# Minibinder mutations against a HIT family protein

The target is a histidine triad (HIT) family protein from the Terrabacteria group, possibly a single domain of it. Its site combines a helix with neighbouring loops and strands, presenting mostly nonpolar side chains among a few charged ones.

Target sequence: MCVFCKIAQGEIPSYKIYEDENFIAILDIAQATPGHTLIITKKHYDDVFALPEAEAGKLGRLAARLACHIGEALGVRNMNLLNNAGPLAGQMVNHFHLHLIPRYETDAMVIRFGHNELTKAEFEALRAKMELK

Starting binder, 82 residues: MLEKVLKVLREKFPNYRLKVDRLSENVYLLRLEFPEKDIEKVMDYIDKKKDSFNLFPDALRPIFSKDAPPDTYAFYYILMDQ

In silico complex, binder last:
């Protein structure tokens, strides 16, 4: 049983700001920025690839509502919504969670994107391979 | 169990800062701070010990502080002390 399962069951204390039948929202222990929140599924799903579509839909609605609420409460109009799936993406706890991270002009958080040079043919090959029909 | 875990971790990583916060009667938050180059060493060691120490990994984050060397990381884990 992972740490987020234990938090959802009340075995590990947390700073909870929301709960319904599917989700709990708590403050992240490390606080990348003040107000950094996690939306955690009450049922254990390893990652987004295991998350049922119906629950993902409910998650989308909740995430938008909480982002607006947190933004209003903290006076912040900038936020990252982030899900890490798998170790290469930085997932530490193998239990689905969505980060809501308020952004401030002076925060220390950095998101770095690399650049890959692709030809037009490589773009078209990717587009054709990835098209959802 | 806390005292035993702290002794072992301090002996294994004598040059790293180890902070402990109590979350409840039998639950502790441990934070180990170390250089980025040592991430794999630290995580591999903790992974080997987590079941015997009843440790639950929680977060691994870079530290951006005037009081920390550059490229410092913190590994957070929960100790459930029985």
């Amino acid at each position: 049983m992972c740490v987020f399962c234990k938090i959802a069951q009340g075995e590990i204390p947390s700073y909870k700001i929301y709960e319904d039948e599917n989700f709990i929202a708590i403050l992240d222990i490390a606080q990348a920025t003040p107000g950094h929140t996690l939306i955690i599924t009450k049922k254990h799903y390893d990652d987004v690839f295991a998350l049922p579509e119906a629950e993902a839909g409910k998650l989308g609605r909740l995430a938008a509502r909480l982002a607006c609420h947190i933004g209003e409460a903290l006076g912040v109009r900038n936020m990252n919504l982030l899900n890490n799936a798998g170790p290469l993406a930085g997932q530490m706890v193998n239990h689905f969670h969505l980060h809501l991270i308020p952004r401030y002009e002076t925060d220390a958080m950095v998101i770095r994107f690399g650049h890959n040079e692709l030809t037009k043919a490589e773009f078209e090959a990717l587009r054709a391979k990835m098209e959802l029909k | 169990m806390l005292e035993k875990v702290l002794k072992v971790l301090r002996e294994k990583f004598p040059n790293y800062r180890l902070k402990v916060d109590r979350l409840s009667e039998n639950v502790y938050l441990l934070r180990l701070e170390f250089p980025e180059k040592d991430i794999e060493k630290v995580m591999d060691y903790i992974d080997k010990k987590k079941d015997s120490f009843n440790l639950f990994p929680d977060a691994l984050r870079p530290i951006f502080s005037k009081d920390a060397p550059p490229d410092t990381y913190a590994f957070y884990y929960i100790l459930m002390d029985q």

All structures and effects here come from computational prediction, and real binding may differ. Each variant is compared with the parent sequence, the best design up to that point. Residues belong to the binder unless marked as the target's.

## Leu29 to Phe, Met80 to Asp

Leu29, on the second strand, packs against target Ile29; Met80, on the fourth, meets target Lys6, Glu11 and Ile12. The variant is expected to reduce affinity sharply and has no reliable pose. Phe may crowd its neighbours, or Asp may repel target Glu11.

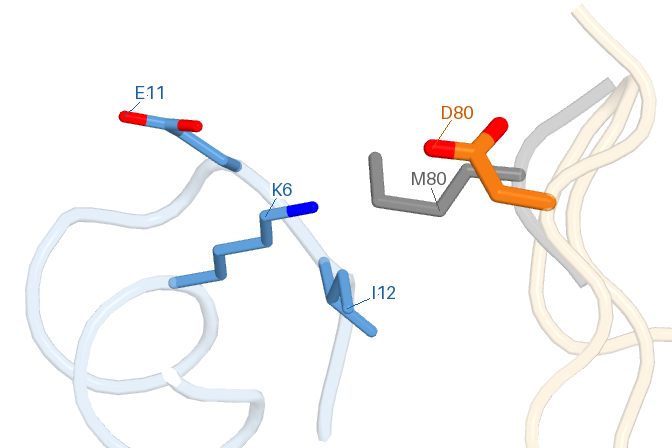
Met80 to Asp beside target Lys6, Glu11 and Ile12, with the old side chain gray, the new one orange and target residues blue. The close-ups each come from a single predicted structure, whose polar contacts are dashed; a bond that most other predictions lack is treated as absent in the text.

## Arg61 to His, Met80 to Phe

Arg61, on the third strand, forms a salt bridge with target Asp28 and rests on target Ala30. Met80 lies against target Lys6, Glu11 and Ile12. A large reduction in affinity is expected, and the binder cannot be placed confidently. Both rings may fit poorly where flexible chains sat.

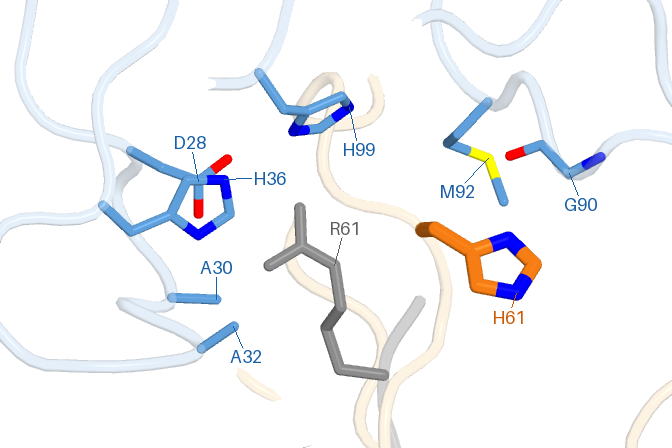
Arg61 to His, overlaid on the parent's pose, near target Asp28, Ala30 and His99.

## Arg61 to Leu, Ile78 to Phe

Arg61 pairs with target Asp28, while fourth-strand Ile78 touches target Val3 and Ile12. Affinity is expected to stay about the same, so the parent is kept. Leu still contacts target Ala30, and Phe retains Ile78's partners. The salt bridge appears dispensable here, though other packing may compensate.

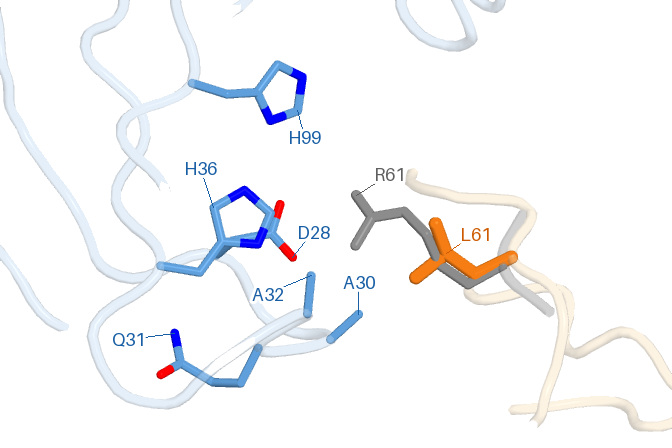
Arg61 to Leu near target Asp28, Ala30 and His36.

## Phe64 to Asn, Ile78 to Val

Loop residue Phe64 rests on target Ala108, and Ile78 on target Val3 and Ile12. This pair is expected to enhance affinity and becomes the parent sequence. Asn keeps the loop contact, Val retains only target Ile12, and Tyr76 gains target Ile29. Smaller side chains may let the sheet settle better, but neither mutation is tested alone.

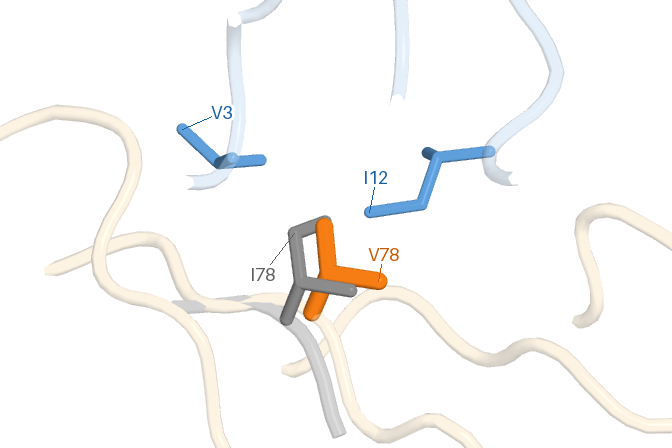
Ile78 to Val beside target Val3 and Ile12.

## Phe56 to Pro, Asn64 to Met, Val78 to Ile

Third-strand Phe56 covers target Val3 and Lys6, Asn64 touches target Ala108, and Val78 meets target Ile12. The changes are expected to reduce affinity greatly, leaving no dependable pose. The starting design accommodates Ile78, so a likelier cause is proline, which removes the aromatic ring and can distort a strand.

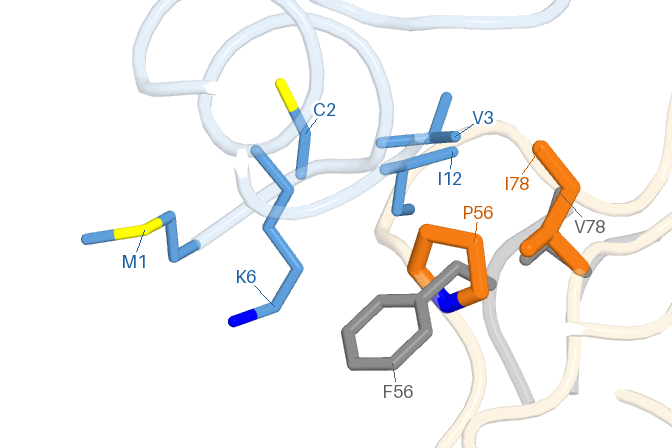
Phe56 to Pro and Val78 to Ile, overlaid on the parent's pose, near target Val3, Lys6 and Ile12.

## Tyr76 to Val, Val78 to Ile

On the fourth strand, Tyr76 lies across target Ile29 and Ala30, and Val78 against target Ile12. Affinity is expected to drop steeply, and the pose becomes uncertain. Since Ile78 is tolerated earlier, Val76 may be too short to replace the ring.

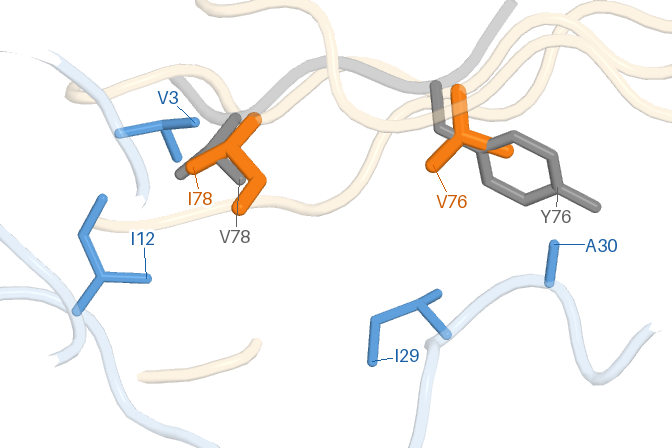
Tyr76 to Val and Val78 to Ile near target Val3, Ile12, Ile29 and Ala30.

## Leu29 to Tyr, Pro57 to Lys, Tyr76 to Arg

Leu29 and Tyr76 both touch target Ile29, while third-strand Pro57 grazes target Val3 and Val93. The combination is expected to reduce affinity severely, with no convincing placement. Added bulk and positive charge may suit this nonpolar surface poorly.

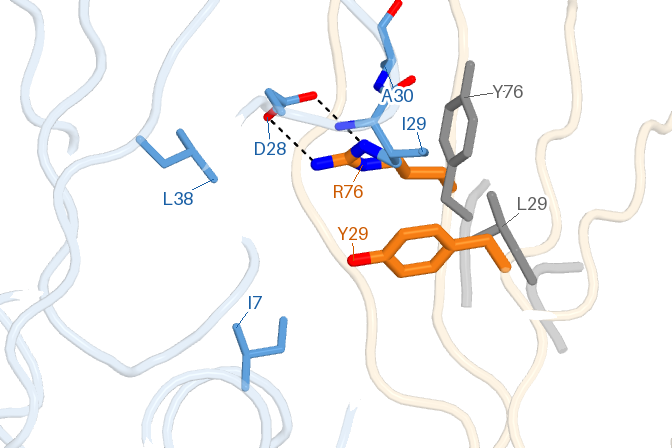
Tyr76 to Arg and Leu29 to Tyr near target Ile7, Asp28, Ile29 and Ala30.

## Leu60 to Arg, Asn64 to Arg

Third-strand Leu60 packs against target Met92, and Asn64 against target Ala108. A major reduction in affinity is expected, and no clear pose emerges. Neither target residue can balance a charge, so burying arginine is probably costly.

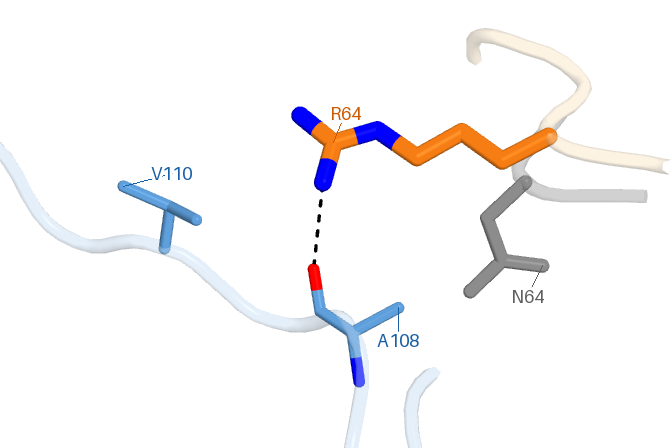
Asn64 to Arg near target Ala108 and Val110.

## Phe56 to Tyr, Arg61 to Tyr

Phe56 sits on target Val3 and Lys6, and Arg61 bridges to target Asp28. The two tyrosines are expected to reduce affinity substantially, and the pose is unreliable. Tyr56 adds only a hydroxyl, so the rigid ring at position 61 is the more plausible obstacle.

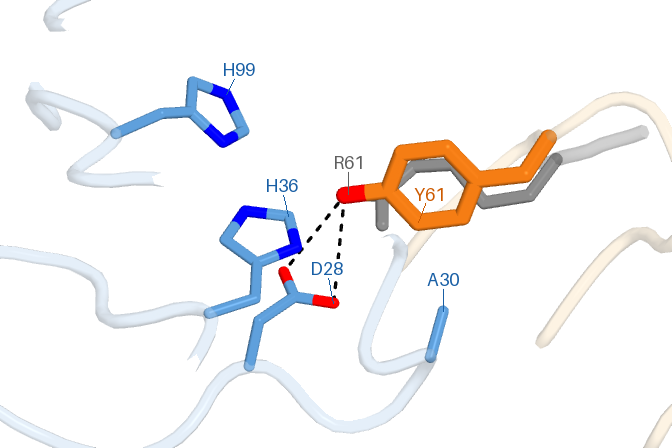
Arg61 to Tyr near target Asp28, Ala30, His36 and His99.

## Pro57 to Arg, Leu60 to Glu, Arg61 to Leu

Pro57 brushes target Val3 and Val93, Leu60 meets target Met92, and Arg61 pairs with target Asp28. Expected affinity is greatly reduced, with no settled pose. Leu61 is tolerated in an earlier variant, which points toward the new charges beside nonpolar target residues.

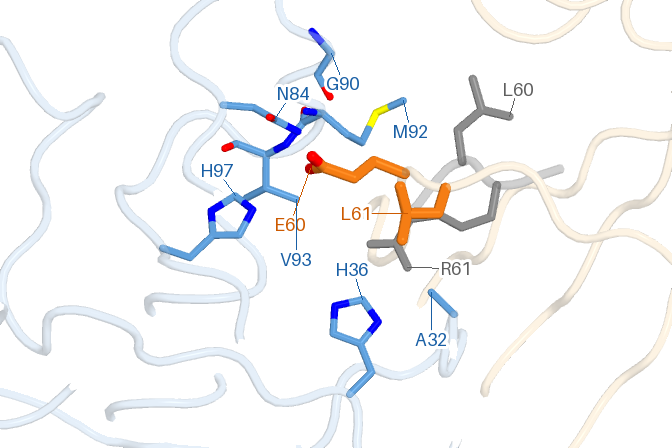
Arg61 to Leu and Leu60 to Glu, overlaid on the parent's pose, near target His36, Met92 and Val93.

## Leu29 to Met, Pro57 to Ala, Leu60 to Trp

Leu29 contacts target Ile29, Pro57 skims target Val3 and Val93, and Leu60 contacts target Met92. This variant is expected to reduce affinity drastically and cannot be positioned reliably. All the replacements are nonpolar, so shape may matter: Trp could be too large, or Ala could loosen the backbone.

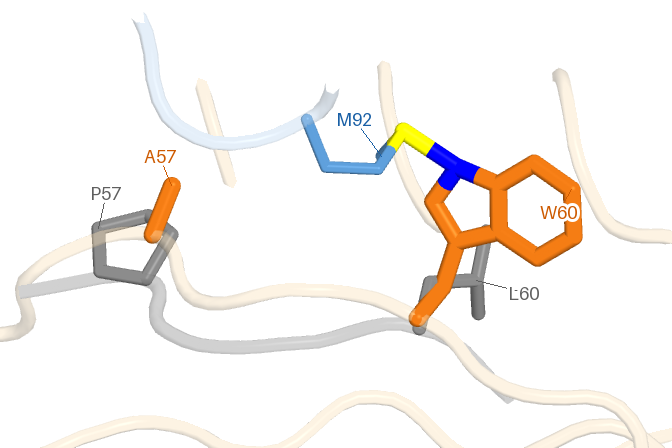
Pro57 to Ala and Leu60 to Trp near target Met92.

## Met43 to Phe, Phe56 to Tyr, Arg61 to Ala

Met43, on the second helix, touches target Met92. Phe56 covers target Val3 and Lys6, and Arg61 reaches target Asp28 and Ala30. The mutations are expected to reduce affinity. Tyr56 preserves its contacts, but Phe43 makes no consistent ones, Ala61 only grazes target Ala30, and Asn64 leaves target Ala108. These losses probably account for the decline.

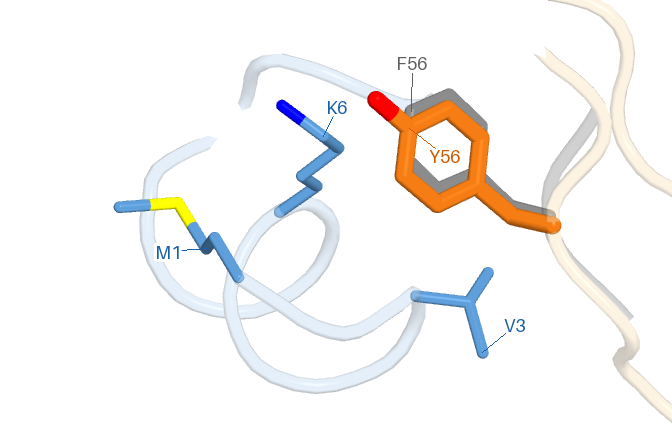
Phe56 to Tyr beside target Met1, Val3 and Lys6.

## Asp58 to Trp, Phe75 to Leu

Third-strand Asp58 lies near target Val3, Phe4, Ile29, Met92 and Val93 with little contact. Fourth-strand Phe75 packs against target Met92. The pair is expected to enhance affinity and is carried forward.

Trp58 packs against target Val3, Phe4, Ile7, Asp28, Ile29 and Leu38, and hydrogen bonds to that aspartate. Arg61 gains a hydrogen bond to the backbone of target Ala30, while Leu75 only brushes target Met92. Filling a nonpolar hollow with an indole probably drives the gain, although the mutations are not separated.

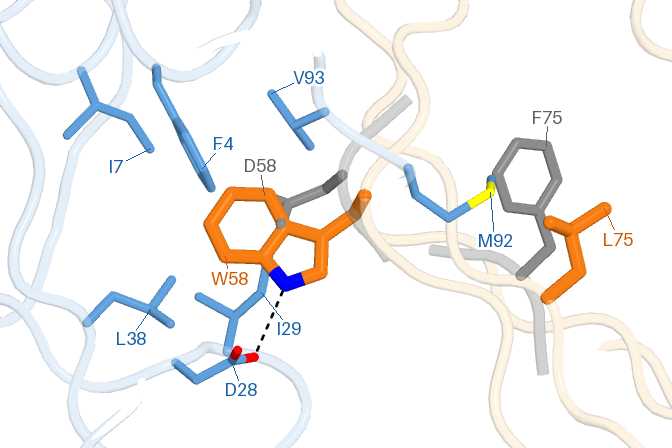
Asp58 to Trp and Phe75 to Leu near target Phe4, Ile7, Asp28, Ile29 and Met92.

## Leu60 to Ile, Leu75 to Phe, Tyr76 to Arg

Leu60 packs against target Met92, Leu75 touches it lightly, and Tyr76 rests on target Ala30. Reduced affinity is expected. Ile60 and Arg76 keep their partners, but Phe75 makes no lasting contact, Met43 leaves target Met92, and Arg61 loses its backbone hydrogen bond. These losses may outweigh new packing elsewhere.

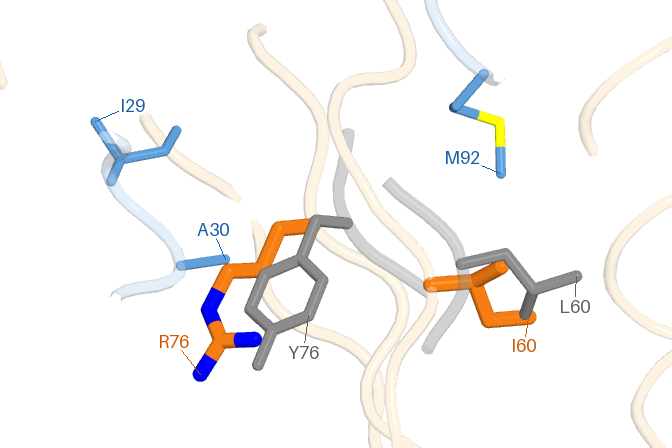
Tyr76 to Arg and Leu60 to Ile near target Ile29, Ala30 and Met92.

## Leu23 to Ser, Trp58 to Phe

First-strand Leu23 grazes target Pro13 and Ile29, while Trp58 fills the hollow and bonds to target Asp28. This variant is expected to reduce affinity considerably. Ser23 still brushes target Pro13, but Phe58 reaches only target Val3 and Ile29, and the hydrogen bonds from positions 58 and 61 disappear. Both the size and the NH of the indole likely matter.

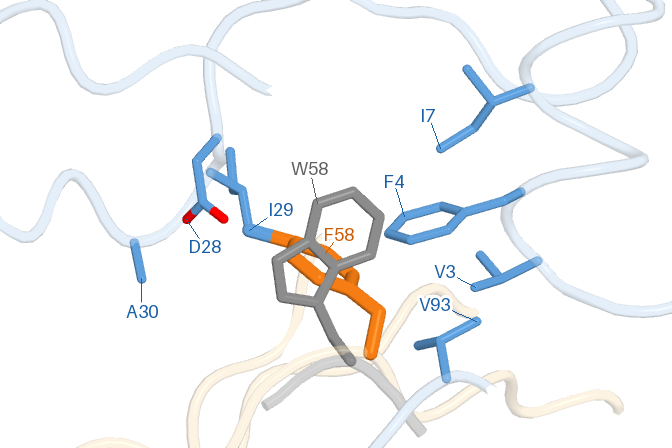
Trp58 to Phe near target Val3, Phe4, Ile7, Asp28 and Ile29.

## Leu29 to Ile, Ala68 to Tyr, Tyr77 to Ile

Leu29 packs against target Ile29; loop residue Ala68 and fourth-strand Tyr77 have no consistent target contact. Together the mutations are expected to enhance affinity, and they are kept.

Position 29 retains its partner, and the other two still make no steady contact. Leu23, Arg61 and Leu75 gain packing on target Pro13, Ala30 and Met92 respectively, while Leu60 loses target Met92. Isoleucine favors strands and may steady the sheet, but the contacts give no clear explanation.

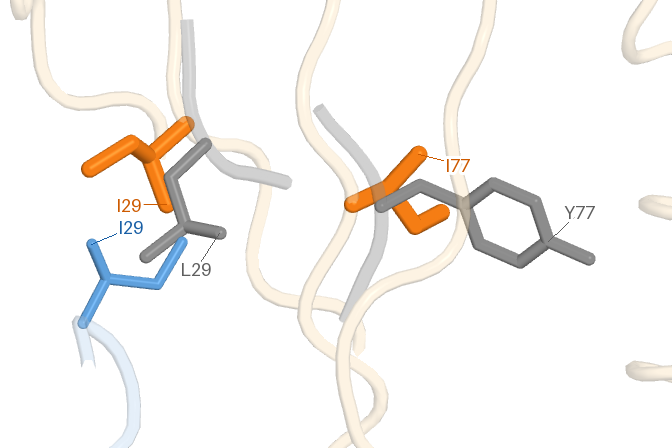
Leu29 to Ile and Tyr77 to Ile, with target Ile29.

## The resulting design

This last variant is the best overall, with a confidently modelled interface and much higher expected affinity than the start. It carries Ile29, Trp58, Asn64, Tyr68, Leu75, Ile77 and Val78.

Final binder: MLEKVLKVLREKFPNYRLKVDRLSENVYILRLEFPEKDIEKVMDYIDKKKDSFNLFPWALRPINSKDYPPDTYALYIVLMDQ

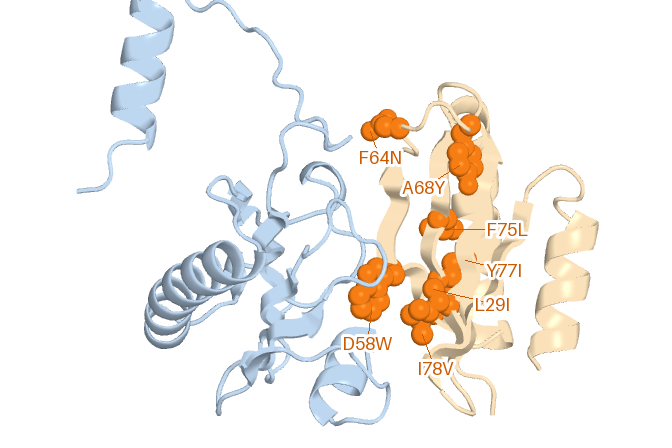
The final complex, with the target pale blue, the binder pale orange and side chains that differ from the start as orange spheres.

## What the target wants from a binder

The predictions favor tryptophan at position 58, packed among target Val3, Phe4, Ile7 and Ile29 and hydrogen bonded to target Asp28. Arg61 adds a salt bridge to that aspartate and a backbone bond to target Ala30, though leucine is tolerated in one combination. Asn64 bonds to the backbone of target Ala108.

Around this centre, they favor aromatic rings at 56 and 76, branched aliphatic residues at 29 and 78, and flexible Met80 against target Lys6 and Ile12. Met43, Pro57 and Leu75 provide nonpolar cover for target Met92, while Leu23 and Ser24 meet target Pro13.

Variants with charges at 57, 60, 76 or 80, rings at 29 or 61, proline at 56 or a smaller ring at 58 all have lower predicted affinity. Each includes other mutations, so these are patterns to avoid, with individual causes still uncertain.